# Designing a nanobody against a viral minor tail protein

The site on this viral minor tail protein posed a problem of mixed chemistry. Hydrophobic side chains from its strands and helices lay beside charged residues and exposed backbone, so a binder had to cover nonpolar surface without stranding polar groups. All structures were computed, and every effect on binding was a call from a prediction model, never a measurement.

Target sequence: MSVSINIGHTPNYATVYVGSLRLEFSYQTVIAFYGPDDSAVSVNAWGPTTGKHLNRVDGGDKANRVERDEFTRRLDAQLSKIGLS

Starting nanobody: EVQLVESGGGLVQPGGSLRLSCAASDYSYIPLVMGWYRQAPGKGREFVAAIYRSGETDYADSVKGRFTISRDNSKNTVYLQMNSLRAEDTAVYYCAAILSRGRIKFYWGQGTQVTVSS

Predicted complex (target, then binder):
Amino acid sequence: MSVSINIGHTPNYATVYVGSLRLEFSYQTVIAFYGPDDSAVSVNAWGPTTGKHLNRVDGGDKANRVERDEFTRRLDAQLSKIGLS
Amino acid sequence: EVQLVESGGGLVQPGGSLRLSCAASDYSYIPLVMGWYRQAPGKGREFVAAIYRSGETDYADSVKGRFTISRDNSKNTVYLQMNSLRAEDTAVYYCAAILSRGRIKFYWGQGTQVTVSS
């Protein structure tokens, strides 16, 4: 299993690969995941900077974003599938 | 709020050794992955080493055989033993972690300077 971090041109955004799971972080908070069986982008529960990060992730497709509790449950399932939880 | 606290950096001659430590400040978080990245002047941050919750480790090719990542029994502190240091290892070393307490969070440490110079 390999880990790589791609920090873009801003220090507040990180893309992290853990095995087959890709995670997008705004500051410390995961806002999107792309796993073996599932992927999701979170609704914006924060401020305008995270809103810009989210728009960068999905092109502004707010209708398909997922509420935080559902997002967390689905991400936990992907973490479990790859052996991290 | 969680902090990653690094220590152990310093000035060392080529061929020398240093040991870096990083502790997560809140033991209620479960570390899923902890590791080290480094940034030389004018360059981006690059991966050095990681240890997973399972105990599995991974290393950048440039440090294999010279650096060893390990952790304490609590799994909240990781160490980077750096042997056979070279000038090219000069960088700010950052601890990074994916921590979980129901939800995952990603944190950087503040960095510790390692300078390898004769």

Residues are numbered sequentially along each chain, not by an antibody scheme. In the starting model, Ile104 and Phe106 of the binder's CDR3 loop covered hydrophobic surface, CDR1 and CDR2 reached target Leu84, and CDR2 and the framework met the target's N-terminal segment. Each round mutated the best design so far, called the working design.

## 1. Ile98→Leu and Phe106→Arg

Placed in the starting design, Ile98→Leu and Phe106→Arg shifted predicted binding very unfavorably and were discarded. In CDR3, Ile98 had only grazed the target, whereas Phe106 had rested against target Ile5, Ala14, Val16 and Phe25. The variant could not be placed reliably. A charge among those nonpolar groups was a plausible cause, although neither mutation was tested alone.

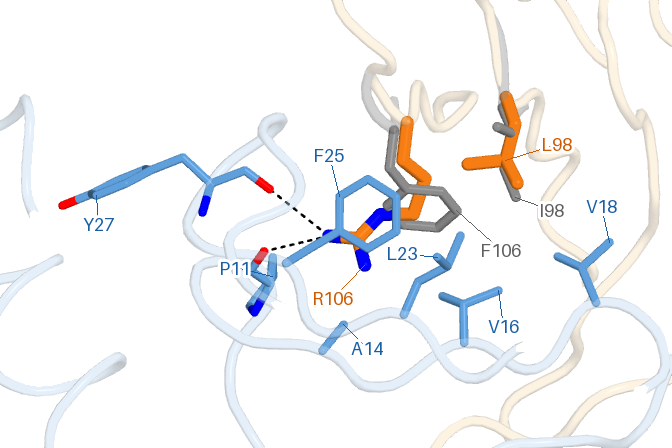
Phe106→Arg and Ile98→Leu near target Val16, Val18 and Phe25, with old side chains gray, new ones orange and target residues blue. Here and below, any dashes link polar atoms that lie close in one sampled model; a bond that most other predictions lack is treated as absent in the text.

## 2. Arg103→Ser and Lys105→Glu

The effect of Arg103→Ser and Lys105→Glu was to improve predicted binding, and this variant became the working design. Arg103 had formed a salt bridge with target Asp69 and a hydrogen bond with Thr72, but had sat close to the like charge of target Arg68. Serine hydrogen-bonded to Arg68 instead. Glu105 kept lysine's contact with target Gln28, and binder Ile104 gained a backbone hydrogen bond with target Val30. Relief of repulsion may have outweighed the lost salt bridge.

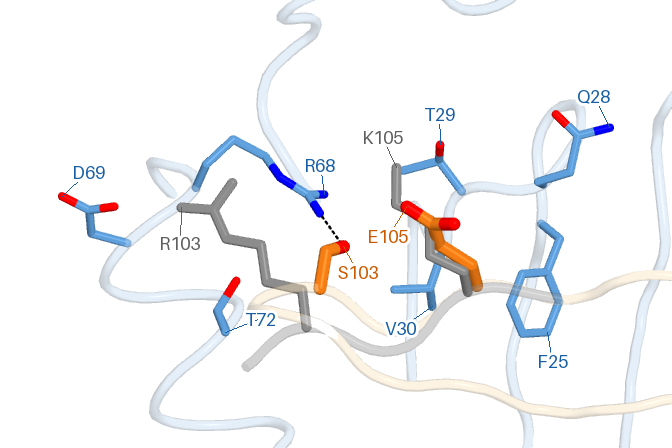
Arg103→Ser and Lys105→Glu with target Gln28, Arg68, Asp69 and Thr72.

## 3. Val33→Thr, Gly102→Pro and Tyr107→Trp

For Val33→Thr, Gly102→Pro and Tyr107→Trp, the prediction was sharply reduced binding, and the working design stood. Val33 in CDR1 had contacted target Leu84, while in CDR3 Gly102 had skimmed target Thr72 and Tyr107 had leaned on Gln28. No dependable pose emerged. A hydroxyl beside leucine, a stiffened loop or a larger ring could each have been responsible.

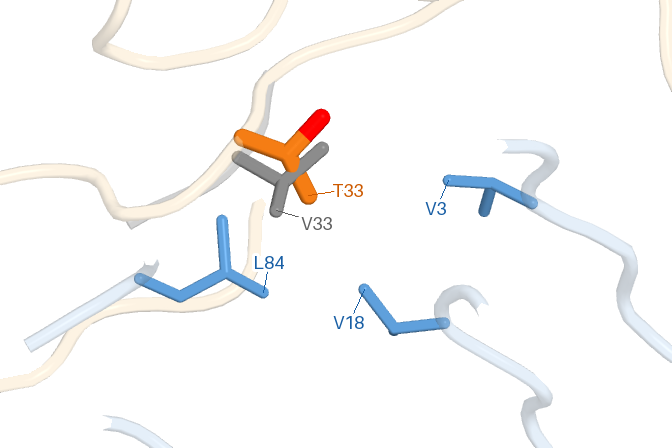
Val33→Thr with target Val3, Val18 and Leu84.

## 4. Tyr52→Phe, Arg53→Ser and Phe106→Ile

The form carrying Tyr52→Phe, Arg53→Ser and Phe106→Ile was predicted to perform on a par with the working design, and was not adopted. In CDR2, Phe52 lost the hydrogen bond to the backbone of target Met1 but added contact with Val18, and position 53 remained marginal. Ile106 gave up target Ile5, Ala14 and Val16 while retaining Phe25 and the backbone bond to Gln28. An aromatic ring at 106 therefore seemed dispensable in this combination.

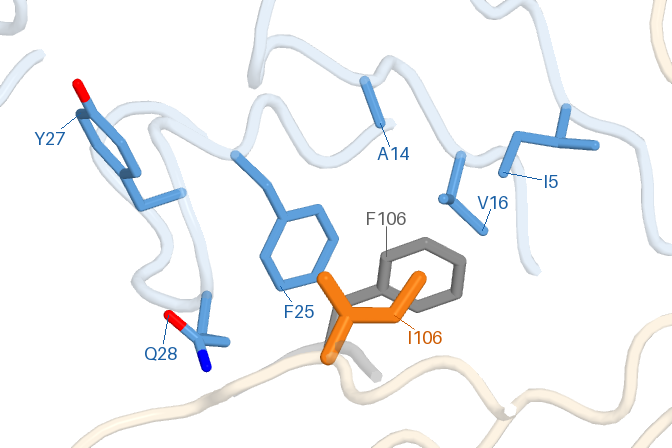
Phe106→Ile with target Ile5, Ala14, Val16, Phe25 and Gln28.

## 5. Leu32→Trp and Asp58→Trp

Introducing Leu32→Trp and Asp58→Trp moved predicted binding strongly in the unfavorable direction, and both were dropped. Leu32 in CDR1 had touched target Leu79, and Asp58 in CDR2 had lain against target Met1 and Ser2, hydrogen-bonding to the latter's backbone. The variant's placement was uncertain, perhaps because one or both indole rings lacked room.

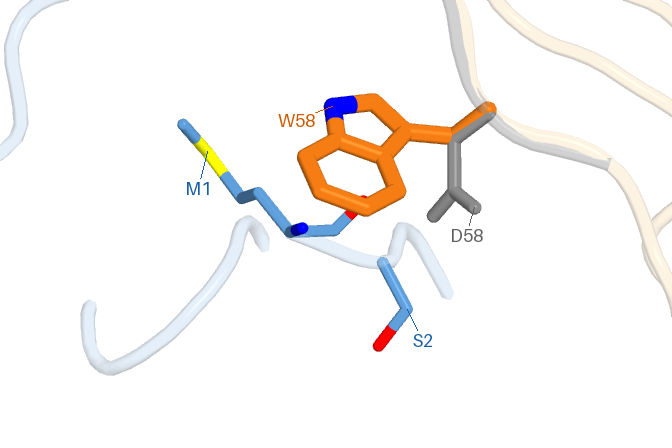
Asp58→Trp, laid onto the earlier design's pose, beside target Met1 and Ser2.

## 6. Gly102→Ser and Tyr107→Asp

What Gly102→Ser and Tyr107→Asp did to computed binding was reduce it greatly, so neither was kept. The model found no convincing arrangement. Since Gly102 had made little contact, the likelier cost was replacing the broad tyrosine ring against target Gln28 with a short carboxylate.

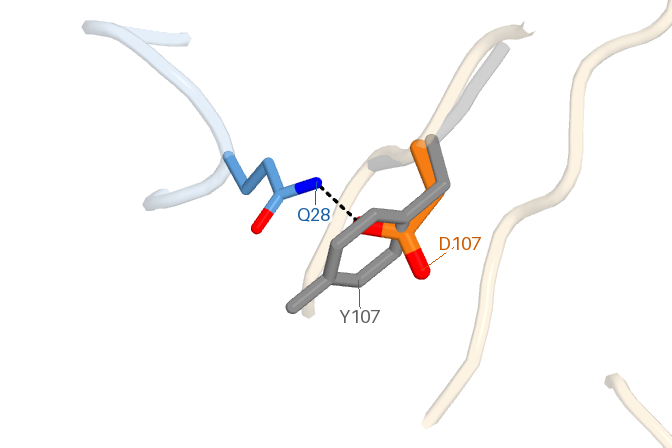
Tyr107→Asp beside target Gln28.

## 7. Glu56→Leu, Asp58→Tyr and Ala96→Leu

The call for Glu56→Leu, Asp58→Tyr and Ala96→Leu was a large predicted loss of binding, and the set was rejected. Glu56 in CDR2 and Ala96 at the base of CDR3 had merely brushed target Met1 and Ile5, respectively, while Asp58 had bonded to the backbone of target Ser2. Added hydrophobic bulk around this segment yielded no trustworthy complex, leaving the cause unresolved.

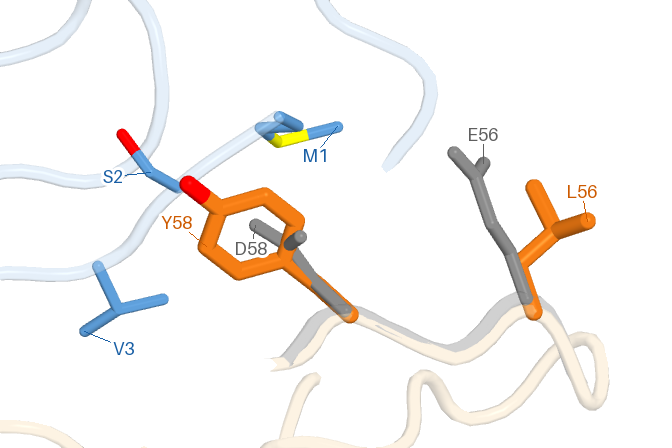
Asp58→Tyr and Glu56→Leu, laid onto the earlier design's pose, near target Met1, Ser2 and Val3.

## 8. Val33→Pro and Phe106→Met

With Val33→Pro and Phe106→Met, the nanobody was predicted to perform far worse than the working design, which was retained. Valine's contact with target Leu84 and phenylalanine's with the patch around target Phe25 were both at stake, and no pose was well supported. Proline removes a backbone hydrogen-bond donor and methionine is more flexible than a ring, so either might have loosened the fit.

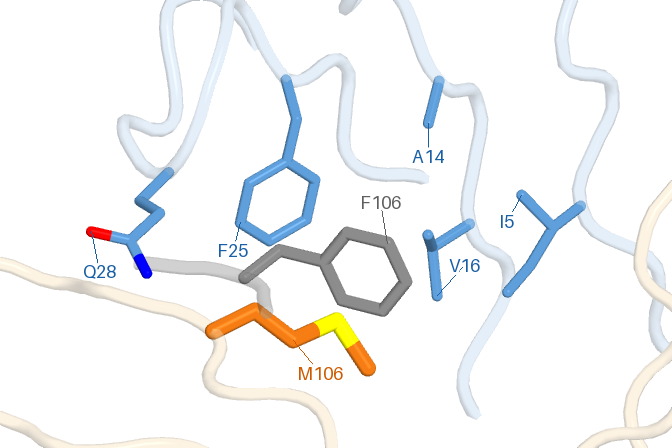
Phe106→Met with target Ile5, Ala14, Val16 and Phe25.

## 9. Gly102→Arg and Ser103→Ala

In the working design, Gly102→Arg and Ser103→Ala shifted predicted binding unfavorably and were set aside. Arg102 touched target Thr72 as faintly as glycine had, and Ala103 could not reproduce serine's hydrogen bond to target Arg68. The lost bond or the return of positive charge to this loop could have explained the decline.

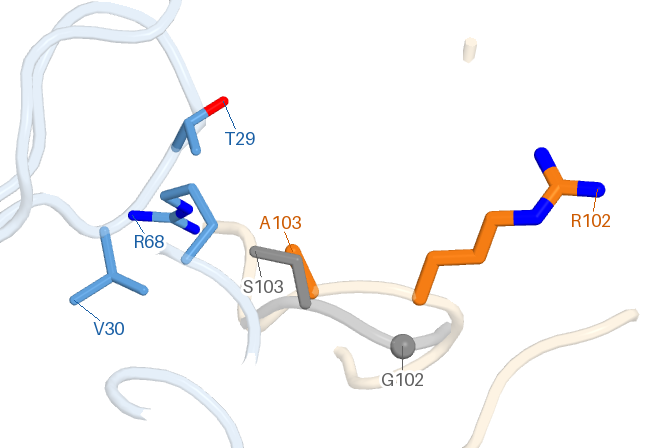
Ser103→Ala and Gly102→Arg with target Thr29, Val30 and Arg68.

## 10. Ile104→Phe and Phe106→Ser

Together, Ile104→Phe and Phe106→Ser lowered expected binding severely and were abandoned. Ile104 had fitted among target Phe25, Val30, Leu75 and Leu79, with Phe106 covering the adjacent strands. The variant lacked a credible pose, possibly because one hydrophobic site was overfilled while the other received only a small polar side chain.

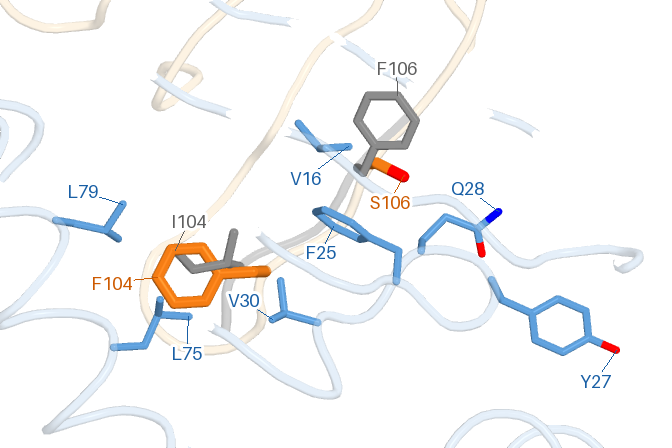
Ile104→Phe and Phe106→Ser with target Val16, Phe25, Val30, Leu75 and Leu79.

## 11. Val33→Ile, Glu105→Asn and Phe106→Ile

The prediction for Val33→Ile, Glu105→Asn and Phe106→Ile was weaker binding, leaving the working design unchanged. Ile33 contacted target Val18 instead of Leu84, Asn105 met target Gln28 only lightly, and Ile106 again relinquished target Ile5, Ala14 and Val16. Binder Leu32 also lost target Leu79. Because Ile106 had been tolerated in round 4, its companions may have made the difference.

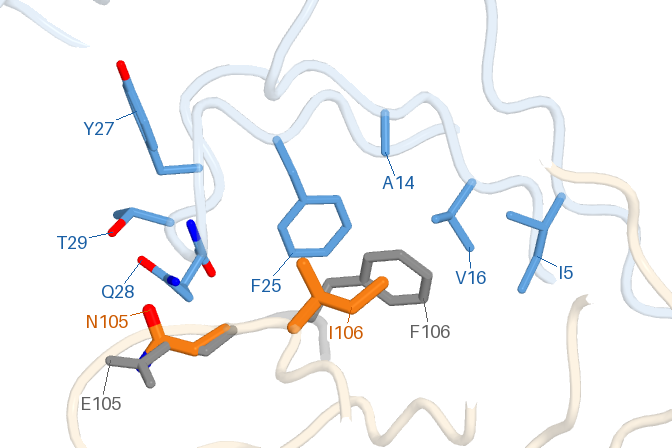
Phe106→Ile and Glu105→Asn with target Val16, Phe25, Gln28 and Thr29.

## 12. Arg53→Gly and Ile104→Val

The Arg53→Gly and Ile104→Val form was predicted to outperform the working design, and replaced it. Arg53 had scarcely reached target Leu84, and glycine made no persistent contact. Val104 lost target Leu79 but preserved Phe25, Val30, Leu75 and the backbone bond to Val30. Binder Asp58 lost its hydrogen bond to target Ser2. The contacts did not explain the gain.

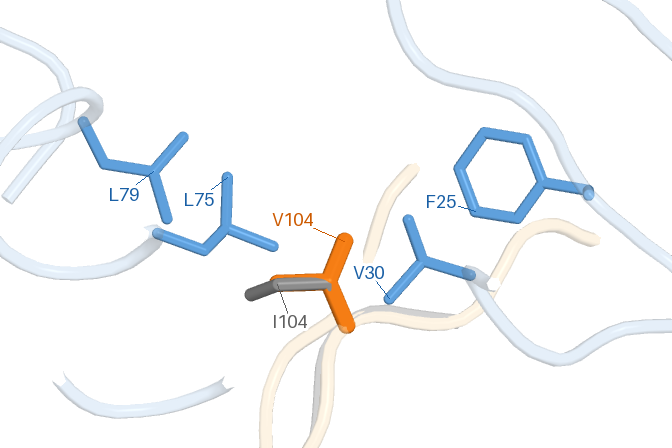
Ile104→Val with target Phe25, Val30, Leu75 and Leu79.

## 13. Val104→Ile, Glu105→Ser and Phe106→Leu

Combining Val104→Ile, Glu105→Ser and Phe106→Leu shifted modelled binding markedly for the worse, and none was carried forward. Ile104 added target Leu23 but lacked the backbone bond to Val30. Ser105 stayed against target Gln28, and Leu106 kept only Phe25 of its hydrophobic partners. Despite new hydrogen bonds to the target's N-terminal backbone, binder Val33 and Tyr52 lost target Leu84, and Ser103 lost target Arg68. The cost appeared to be spread across the interface.

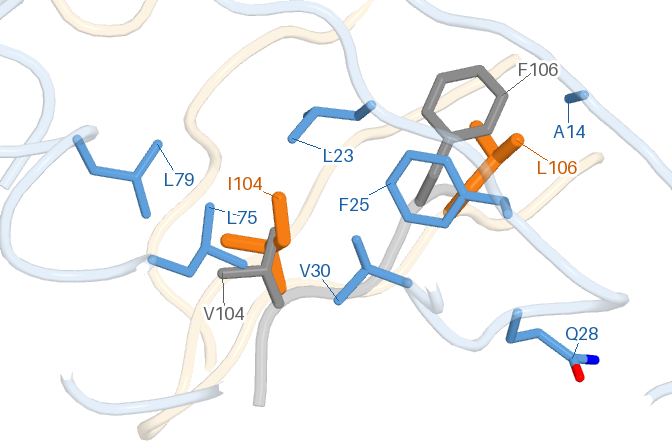
Val104→Ile and Phe106→Leu with target Leu23, Phe25, Gln28 and Val30.

## 14. Leu32→Ser, Asp58→Ser and Tyr107→Asp

The result of Leu32→Ser, Asp58→Ser and Tyr107→Asp was a steep fall in predicted binding, and the variant was discarded. Its position on the target was undetermined. Asp58 had by then been peripheral, so shrinking the side chains that met target Leu79 and Gln28 seemed the more probable cause.

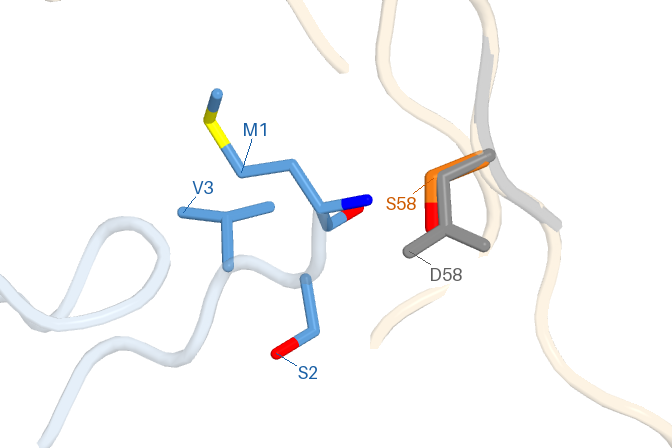
Asp58→Ser, laid onto the earlier design's pose, near target Met1, Ser2 and Val3.

## 15. Asp58→Tyr, Ala96→Lys and Tyr107→Arg

For Asp58→Tyr, Ala96→Lys and Tyr107→Arg, the computed call was much weaker binding, and the working design remained. No reliable complex was obtained. Lysine introduced a long, charged side chain where alanine had just reached target Ile5, and arginine replaced the ring against target Gln28. Neither could be separated from the added bulk at 58.

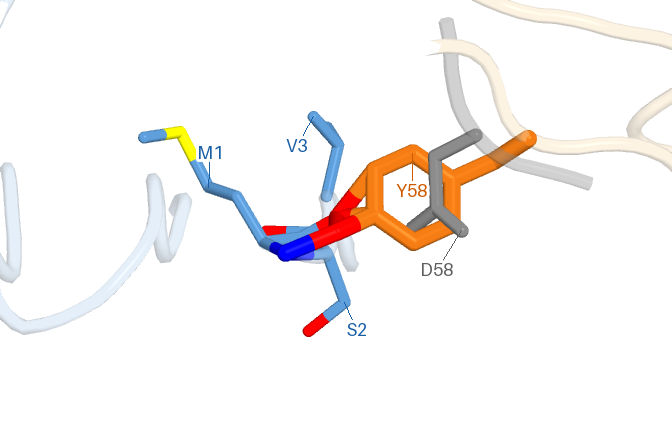
Asp58→Tyr near target Met1, Ser2 and Val3.

## 16. Val33→Phe, Gly102→Gln and Phe106→Leu

The Val33→Phe, Gly102→Gln and Phe106→Leu form was predicted to bind better and became the working design. The pose shifted. Phe33 covered target Val16 and Val18, where valine had met Val18 and Leu84. Leu106 left target Ile5 and Ala14, kept Val16 and Phe25, and added a hydrogen bond to Gln28. Gln102 had no lasting contact.

Binder Tyr52 moved from target Met1 to the backbone of Gly19, Gly53 formed a backbone bond with target Leu84, and Leu32 reached target Ser85. Given Leu106's showing in round 13, its value probably depended on context, perhaps on a larger residue at 33 sharing the same hydrophobic surface.

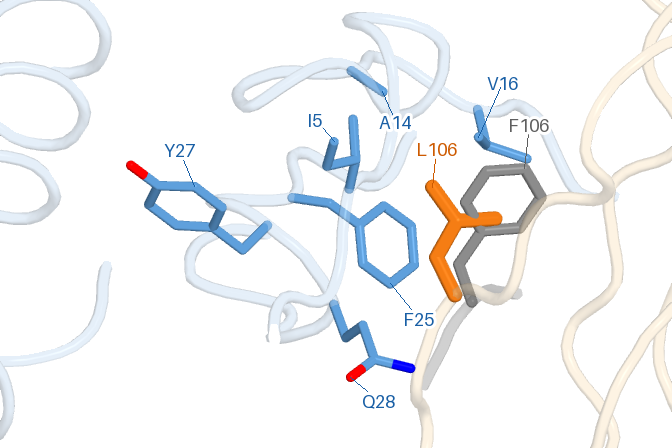
Phe106→Leu with target Ala14, Val16, Phe25 and Gln28.

## 17. Tyr52→Asp, Ser54→Arg and Leu106→Met

Placed in the working design, Tyr52→Asp, Ser54→Arg and Leu106→Met shifted predicted binding very unfavorably and were rejected. The pose moved again. Asp52 lost target Leu84 and the bond to Gly19, and Met106 traded target Val16 for Ala14. In CDR2, Arg54 still touched target Leu84, but neither it nor Gly53 retained a backbone bond there. Loss of this CDR2 attachment plausibly contributed.

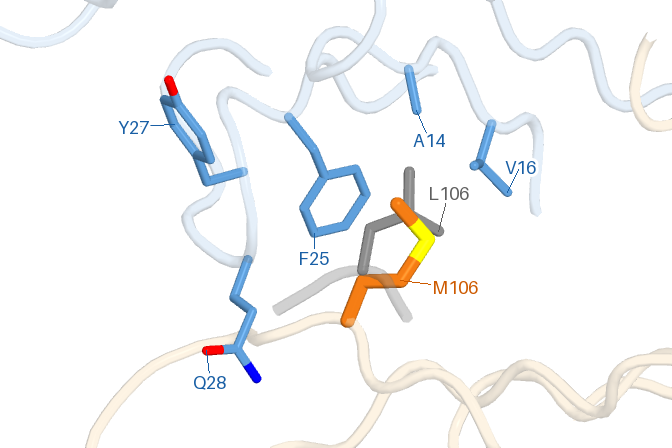
Leu106→Met with target Ala14, Val16, Phe25 and Gln28.

## The final design and the target's preferences

The best design came from round 16 and was predicted to bind far better than the start, with a confidently modelled interface. It carried Val33→Phe, Arg53→Gly, Gly102→Gln, Arg103→Ser, Ile104→Val, Lys105→Glu and Phe106→Leu.

Final nanobody: EVQLVESGGGLVQPGGSLRLSCAASDYSYIPLFMGWYRQAPGKGREFVAAIYGSGETDYADSVKGRFTISRDNSKNTVYLQMNSLRAEDTAVYYCAAILSRQSVELYWGQGTQVTVSS

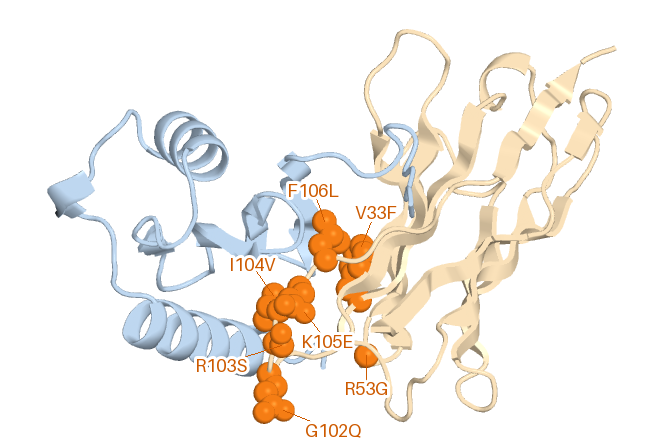
The final complex, with the target pale blue, the binder pale orange and side chains differing from the start as orange spheres.

The predictions favored hydrophobic coverage of target Val16, Val18, Phe25, Val30 and Leu75, supplied by an aromatic residue at binder position 33, a compact branched one at 104 and leucine at 106. Around this core, CDR3 hydrogen-bonded to the target backbone at Gln28 and CDR2 at Leu84, with Tyr52 bridging target Val18, Gly19 and Leu84. Binder Leu32 and Tyr107 covered target Leu79 and Gln28, respectively, and Arg101, never mutated, formed a salt bridge with target Asp76.

The predictions disfavored combinations that put positive charge at binder position 102, or charged, small polar or methionine side chains at 106, and favored the one that removed arginine from beside target Arg68. Every variant replacing binder Leu32, Asp58, Ala96 or Tyr107 also fared much worse. Because mutations always came in groups, these preferences applied most securely to the combinations modelled.